Engineer: What surface does this nanobody cover on its target, a BNR/Asp-box repeat protein from Bacteroidales?

Analyst: A patch of strands and adjoining loops, mixing hydrophobic and polar side chains. The structures are predictions, and every verdict on binding is calculated from them rather than measured.

Engineer: The target sequence is MPQLVTCGSEFLRINAQKNSIEYSSNGGRTWHNRFCMSSVGTFRDLLVMGADLFAATSKGLYWSRNGGATWVTRYNNSAVGEFQTLATDGAVLLAGTSKGLFASRNQGMTWERRR

The starting binder is QVQLVESGGGLVQAGDSLRLSCAASGRTSSIYYMAWFRQAPGKEREFVAAIIWRGDSTYYADSVRGRFTISKDNAKNTVNLRMNSLKSEDTAIYYCAATTFYSLSLRPLELFMDYWGQGTQVTVSS

Predicted starting complex, target first:
Amino acid sequence: MPQLVTCGSEFLRINAQKNSIEYSSNGGRTWHNRFCMSSVGTFRDLLVMGADLFAATSKGLYWSRNGGATWVTRYNNSAVGEFQTLATDGAVLLAGTSKGLFASRNQGMTWERRR
Amino acid sequence: QVQLVESGGGLVQAGDSLRLSCAASGRTSSIYYMAWFRQAPGKEREFVAAIIWRGDSTYYADSVRGRFTISKDNAKNTVNLRMNSLKSEDTAIYYCAATTFYSLSLRPLELFMDYWGQGTQVTVSS
């Protein structure tokens, strides 16, 4: 099964060839474009954490409150390195970066090294 | 606190099968993924297989897909790796690992693993 996140009643995925966010309302049977602008950089990972949707991109950590239709910079300080992968346990947001593993307890606004 | 103990390693011939087990103890209710990693001499540790603890979803590295099967026994808090059609390149120390964090990017799962077993040696002779 391809990499998917569940966001509300939809599945979301990254289309790496188009560098776009796609959504499906029918369990992954058909997919439609939701976001395909280069303004956020190259998408690397998606993560749903409660009502929040996060993206790791080549330009930092981005946040969406509307299923990926619009994106706002949440963190782009180079101190933690380039964001590559995301994980969560429902309370803590983890990021695998070029400089290691970092954790945020406030939904990506500040980060501390975890290892 | 979660503790993991692997068992079942050994010396086998190419083409043989072997079954590894990983017993979990402690605060196991919060585990999301359990996984097997392996490390051959002189190489970096690599992902082998993973299973979602509260579901049936499994994931495999391309190099073992079709030959290895990961499974779980919730009653015994164990995860098993059945390894069929073993090759010399499967020789490695095999590690059981667990995390309470979920991510869709399975290949970097090692980075998110908080709990590790001591490892069990698998040696496949030709």
């Amino acid at each position: 099964m391809p990499q998917l996140v569940t966001c509300g009643s939809e599945f979301l995925r990254i289309n790496a060839q188009k560098n776009s966010i796609e959504y499906s309302s029918n369990g992954g049977r058909t997919w439609h474009n939701r976001f395909c602008m280069s303004s956020v950089g190259t998408f690397r990972d998606l993560l749903v954490m409660g009502a929040d949707l996060f993206a790791a991109t080549s330009k930092g950590l981005y946040w969406s409150r509307n299923g990926g239709a619009t994106w706002v910079t949440r963190y782009n300080n180079s101190a933690v390195g380039e964001f590559q992968t995301l994980a969560t346990d429902g309370a803590v947001l983890l990021a695998g970066t070029s400089k290691g593993l970092f954790a945020s307890r406030n939904q990506g606004m500040t980060w501390e090294r975890r290892r | 606190q979660v503790q993991l103990v692997e068992s079942g390693g050994g010396l086998v011939q190419a083409g043989d099968s072997l079954r590894l087990s990983c017993a979990a103890s402690g605060r196991t209710s919060s585990i999301y993924y359990m996984a097997w990693f392996r490390q051959a001499p002189g190489k970096e540790r690599e992902f082998v297989a993973a299973i979602i603890w509260r579901g049936d979803s499994t994931y495999y590295a391309d190099s073992v897909r079709g030959r290895f099967t990961i499974s779980k026994d919730n009653a015994k808090n164990t995860v098993n790796l059945r390894m069929n059609s073993l090759k010399s390149e499967d020789t490695a120390i095999y590690y059981c690992a667990a995390t309470t964090f979920y991510s869709l990017s399975l290949r970097p799962l090692e980075l998110f693993m908080d709990y590790w077993g001591q490892g069990t040696q698998v040696t496949v002779s030709s």

Numbering runs sequentially along each chain, with no antibody scheme. How would the binder edit Phe101Ile change engagement?

Analyst: It greatly weakens predicted engagement. Phe101, in the binder's CDR3 loop, rests against the target's Ala87, Thr88, Asp89, Val92, Leu94 and Arg114. With isoleucine, no reliable bound arrangement emerges. A short, branched side chain probably cannot replace the broad ring.

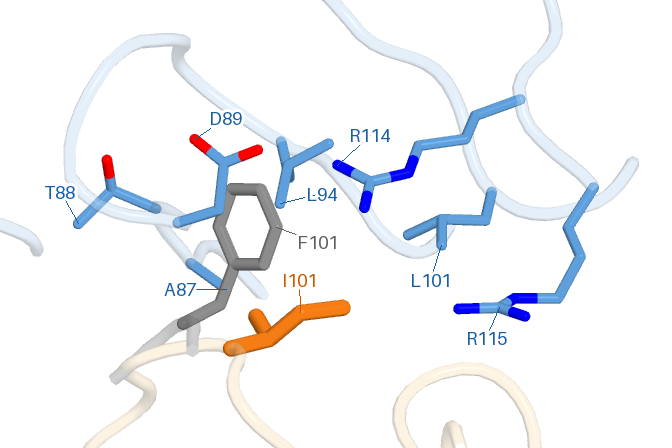
Phe101Ile near target Ala87, Asp89, Leu94 and Arg114, with the old side chain gray, the new one orange and target residues blue. Throughout, dashed lines are the polar contacts of just the one model drawn; some don't hold up in repeat predictions, and the text doesn't count them.

Engineer: Up, down or flat: binding after Pro108Arg, also in CDR3?

Analyst: Up, in the prediction. Proline lies against target Thr85, whereas arginine hydrogen-bonds to target Gln84 and the Thr97 backbone. Binder Met113 loses its backbone bond to target Arg115. The gain could reflect the new bonds or relief from proline's rigidity. This becomes the best design so far.

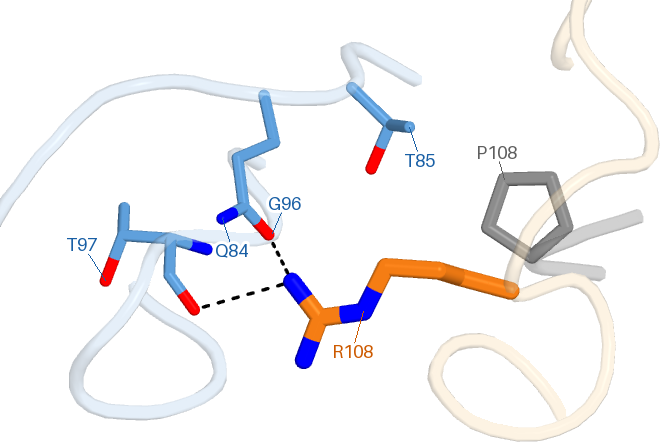
Pro108Arg beside target Gln84, Thr85 and Thr97.

Engineer: Where does a mutant with Leu111Gly and Asp114Ser stand against that?

Analyst: Far behind, as modelled. At these CDR3 positions, glycine keeps the backbone bond to target Arg115 but gives up leucine's packing on target Gly96 and Leu101. Serine loses aspartate's salt bridges to target Arg114 and Arg115. Either edit could be responsible, and neither is kept.

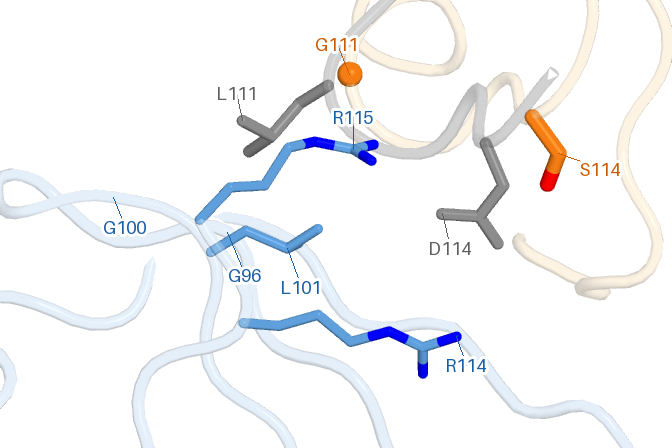
Leu111Gly and Asp114Ser with target Gly96, Leu101, Arg114 and Arg115.

Engineer: Can I order Ile31Leu with Leu104Gly without losing binding?

Analyst: Yes, binding is predicted to improve. Binder position 31, in CDR1, has no stable contact either way. In CDR3, Leu104 touches target Gln3, Leu4 and Val5, while glycine instead bonds backbone to backbone with target Leu86. Shedding the side chain may let the loop settle closer, though the edits aren't separated. Both join Arg108 in the best design so far.

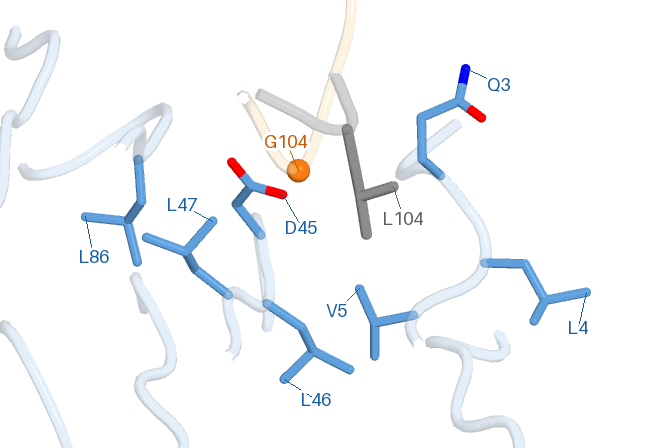
Leu104Gly among target Gln3, Leu4, Val5 and Leu86.

Engineer: Would Ser103Ile with Asp114Asn make the binder better?

Analyst: Probably not; the prediction is worse. At CDR3 position 103, isoleucine trades serine's hydrogen bond to the target's Leu86 backbone for contact with Ala87. Neutral asparagine loses the salt bridges to the target's arginines. The cost can't be assigned to one edit, and both are dropped.

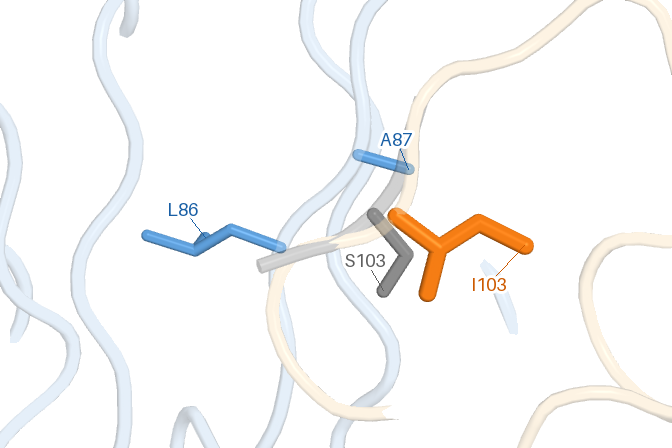
Ser103Ile next to target Leu86 and Ala87.

Engineer: How would Arg108Gly change engagement?

Analyst: Predicted engagement is about unchanged. The bonds to target Gln84 and Thr97 vanish, and glycine only grazes Thr85. Binder Leu106 and Arg107 pick up target Met1 and Thr85, perhaps compensating. Arginine stays, but its bonds look dispensable here.

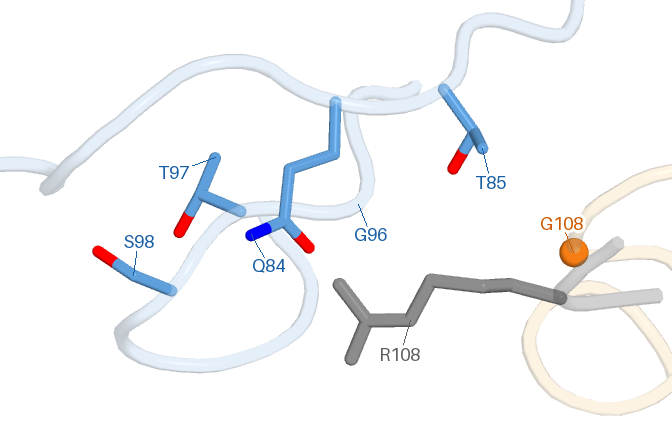
Arg108Gly near target Gln84, Thr85 and Thr97.

Engineer: Up, down or flat after Phe101Leu?

Analyst: Sharply down, by prediction, so it is discarded. Leucine reaches only Asp89 and Leu94 of the ring's target partners. Binder Phe112 also loses target Leu94, and binder Asp114 its salt bridge to target Arg114. Hydrophobicity alone seems insufficient.

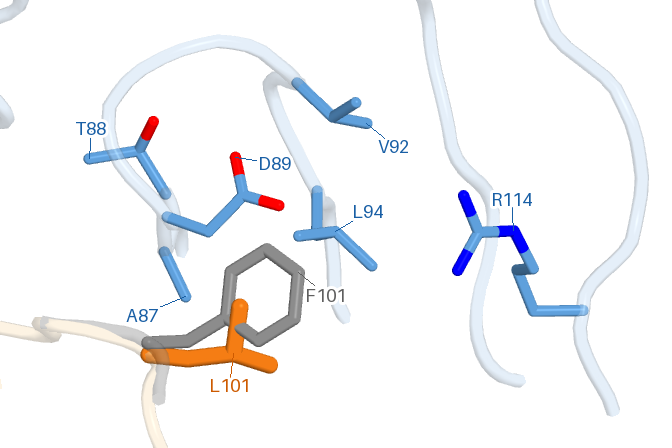
Phe101Leu against target Ala87, Asp89, Val92 and Leu94.

Engineer: Where does Phe101Leu combined with Arg108Tyr stand?

Analyst: Far behind the best design so far, in the model. Leucine shows the same shrunken footprint. Tyrosine leans on target Gln84 and Thr85 without arginine's hydrogen bonds. Phe101Leu alone already fares this poorly, so we learn little about tyrosine, and neither is retained.

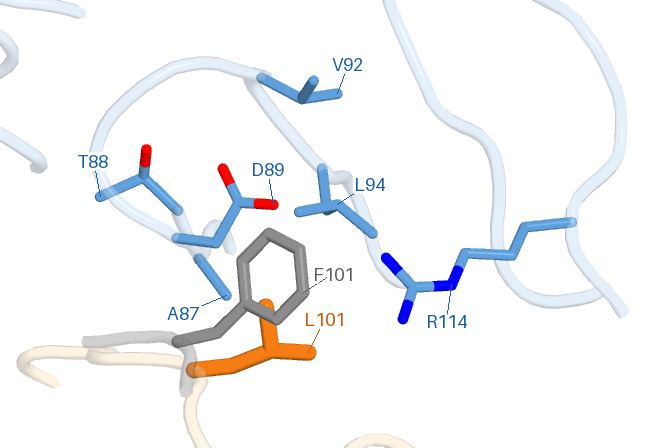
Phe101Leu in the double mutant, with target Ala87, Asp89, Val92 and Leu94.

Engineer: Can I order Asp114Glu without losing binding?

Analyst: Yes, predicted binding holds about steady. Glutamate keeps the charge but makes no lasting target contact, so those particular salt bridges appear unnecessary. A nearby negative charge might still suit the target's arginines, but the contacts don't establish that. Aspartate remains.

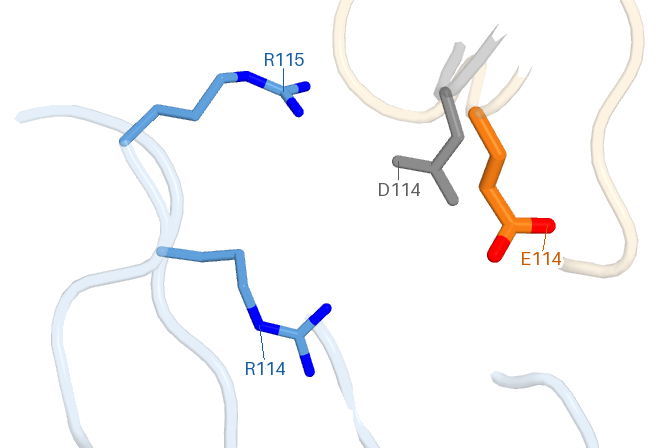
Asp114Glu alongside target Arg114 and Arg115.

Engineer: Would Phe101Asn make the binder better?

Analyst: Probably not; it is predicted to be much worse. Asparagine retains only target Thr88 and Leu94, and binder Met113 and Asp114 lose their hold on the target's arginines. A small polar group seems unable to cover this largely hydrophobic patch. Phenylalanine stays.

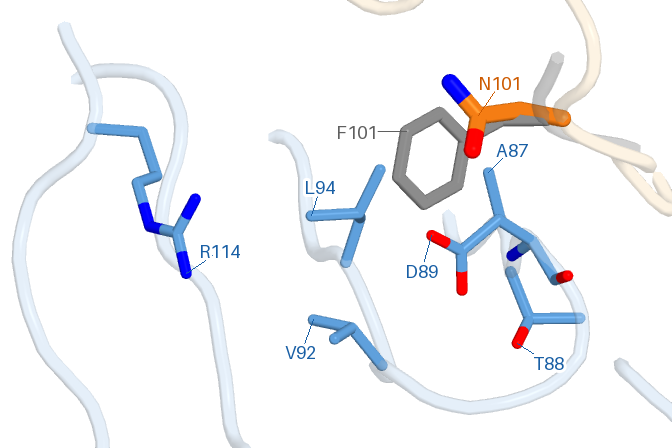
Phe101Asn with target Thr88, Val92, Leu94 and Arg114.

Engineer: How would Ser103Val change engagement?

Analyst: It strengthens modelled engagement. Serine's bond to the target's Leu86 backbone goes, but valine nestles against target Ala87 and bonds through its backbone to target Gln3. Binder Leu111 also regains target Gly96. A compact hydrophobic group that favors an extended backbone may suit this spot. Isoleucine reached Ala87 too, but came with another edit. Val103 enters the best design so far.

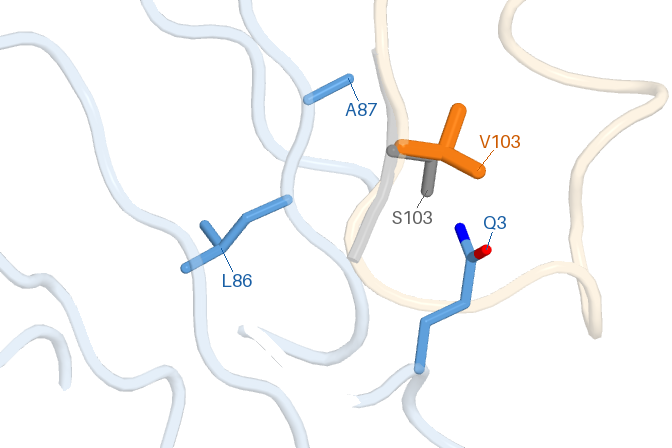
Ser103Val near target Gln3, Leu86 and Ala87.

Engineer: Up, down or flat after Gly104Leu with Leu111Phe?

Analyst: Steeply down in the prediction. Gly104 now pairs with the backbones of target Gln3 and Leu86; leucine exchanges that for packing on Gln3 and Val5. Binder Tyr33 and Val103 lose their bonds to Gln3. Phe111 keeps the backbone bond to target Arg115 but misses target Gly96 and Leu101. Neither edit is adopted.

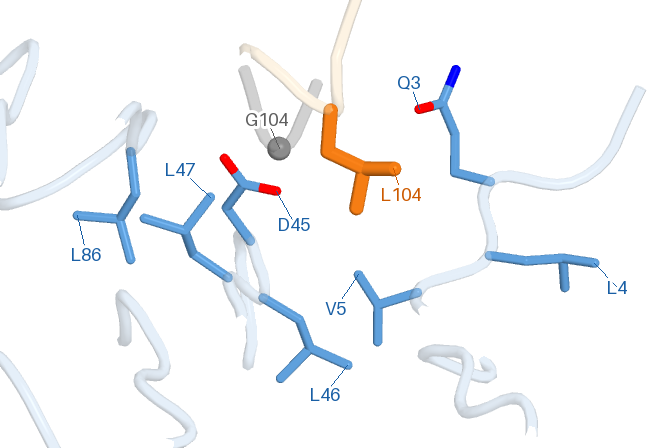
Gly104Leu in the double mutant, with target Gln3, Val5 and Leu86.

Engineer: Where does Gly104Leu alone stand?

Analyst: Behind, as computed, though less severely. Leucine contacts target Gln3 and Leu4, again at the expense of the backbone pairing and the bonds from binder Tyr33 and Val103. Its bulk probably obstructs close approach, so glycine stays. The milder drop suggests Leu111Phe added a cost of its own.

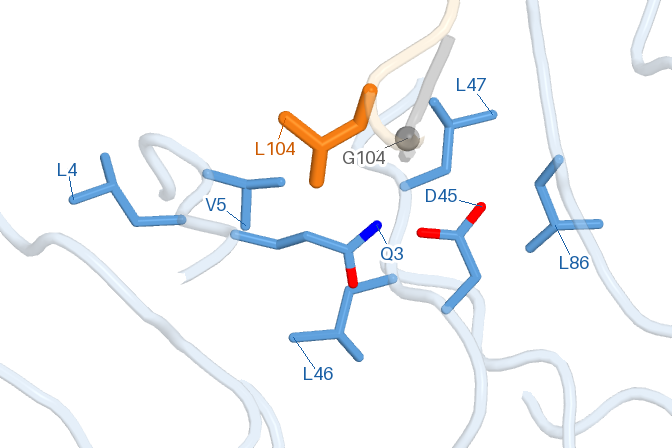
Gly104Leu beside target Gln3, Leu4 and Leu86.

Engineer: Can I order Arg107Asp without losing binding?

Analyst: Yes, binding is expected to stay about level. This CDR3 arginine only brushes target Gln84 and Thr85, while aspartate bonds to the target's Met1 backbone. Binder Ser105 gains a bond to target Asp45, and binder Arg108 loses its bond to Thr97. The position seems to tolerate either charge, and the edit isn't carried forward.

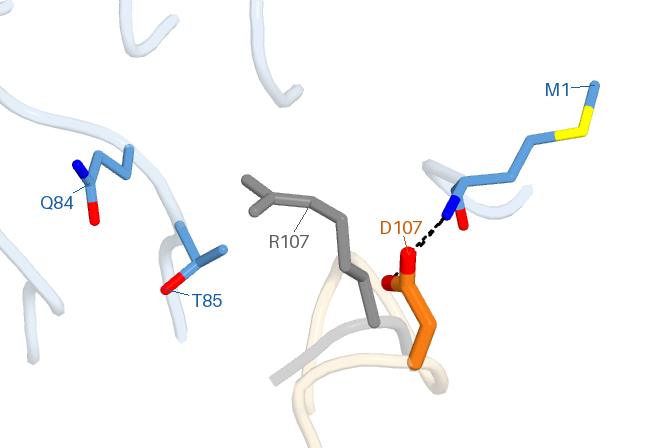
Arg107Asp with target Met1, Gln84 and Thr85.

Engineer: Would Phe101Tyr with Gly104Gln make the binder better?

Analyst: Probably not; it looks worse in the model. Tyrosine preserves phenylalanine's contacts and adds a hydrogen bond to target Arg114. Glutamine touches target Val5 and Asp45 and keeps the Leu86 backbone bond, but the bonds to target Gln3 disappear. That resembles Gly104Leu, making glutamine the likelier cause, though tyrosine isn't seen alone. Both are set aside.

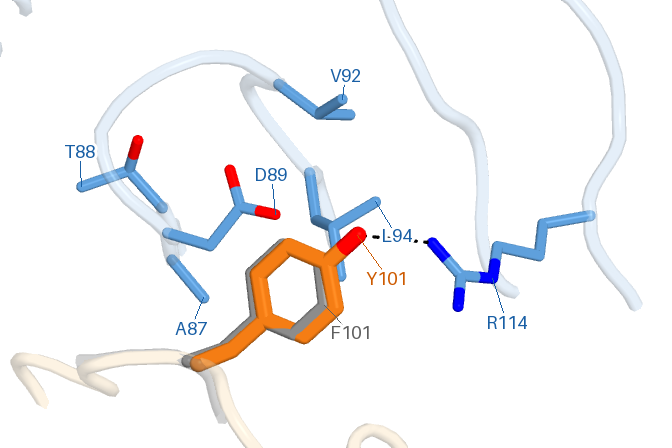
Phe101Tyr against target Ala87, Val92, Leu94 and Arg114.

Engineer: How would Ser105Ala change engagement?

Analyst: It weakens predicted engagement. Either residue at this CDR3 position merely skims the target around Gln3, Asp45 and Thr85. Yet binder Tyr33 and Gly104 lose their bonds to Gln3, and binder Arg108 its bond to Thr97. Direct contacts don't explain it; the hydroxyl may help shape the loop. Serine stays.

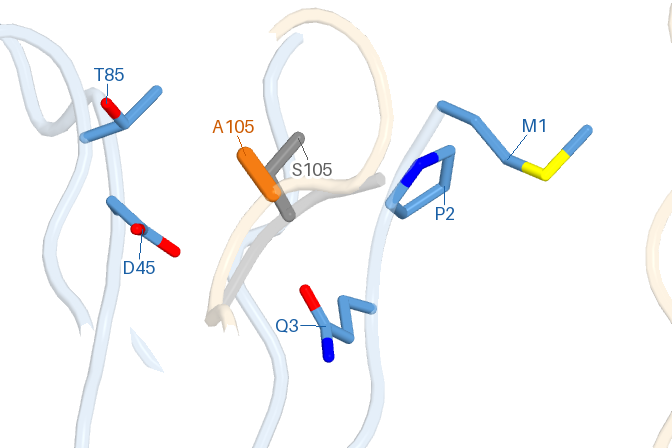
Ser105Ala near target Gln3, Asp45 and Thr85.

Engineer: Up, down or flat after Gly104Leu with Arg108Gly?

Analyst: Far down, the prediction says. Leucine again replaces backbone pairing with packing, here on target Gln3 and Val5. Glycine loses arginine's contacts with target Gln84, Thr85, Gly96 and Thr97, and binder Val103 comes away from Gln3 and Ala87. The drop exceeds that of Gly104Leu alone, so arginine may matter more once the pairing is disturbed. Neither edit is kept.

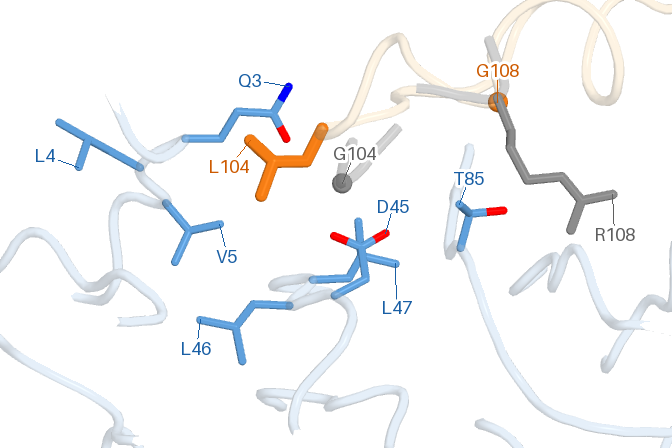
Gly104Leu and Arg108Gly with target Gln3, Val5 and Thr85.

Engineer: Which design comes out best overall?

Analyst: The one carrying Ile31Leu, Ser103Val, Leu104Gly and Pro108Arg. It has a confidently modelled interface and is predicted to bind far better than the start. Its sequence is QVQLVESGGGLVQAGDSLRLSCAASGRTSSLYYMAWFRQAPGKEREFVAAIIWRGDSTYYADSVRGRFTISKDNAKNTVNLRMNSLKSEDTAIYYCAATTFYVGSLRRLELFMDYWGQGTQVTVSS

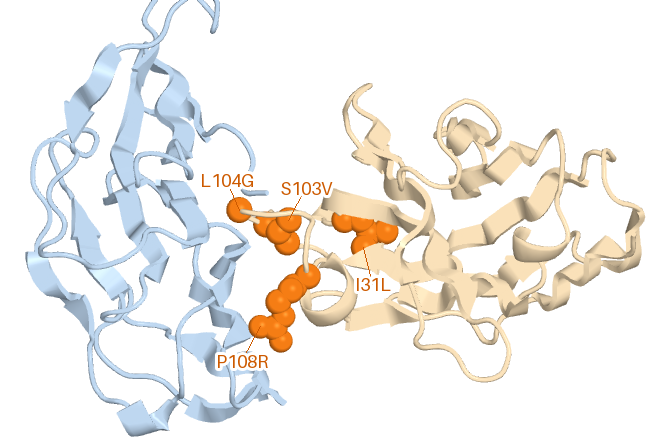
The final complex, with the target pale blue, the binder pale orange and side chains that differ from the start as orange spheres.

Engineer: What does this target want from a binder?

Analyst: The predictions favor a CDR3 with an aromatic ring at 101, spanning target Ala87, Val92, Leu94 and Arg114. They favor valine at 103 and glycine at 104, lying close enough for backbone bonds to target Gln3 and Leu86, with serine at 105. Binder Leu111 covers target Gly96 and Leu101 and seems worth keeping, though it never changes alone. Binder Tyr102 and Phe112 add hydrophobic contact but are never varied.

There is more latitude at binder position 107, which accepts either charge, and at 114, which accepts either acidic residue. At 108, arginine beats proline, and glycine matches it while 104 is glycine. The predictions argue against aliphatic or small polar replacements at 101, bulky side chains at 104 and alanine at 105.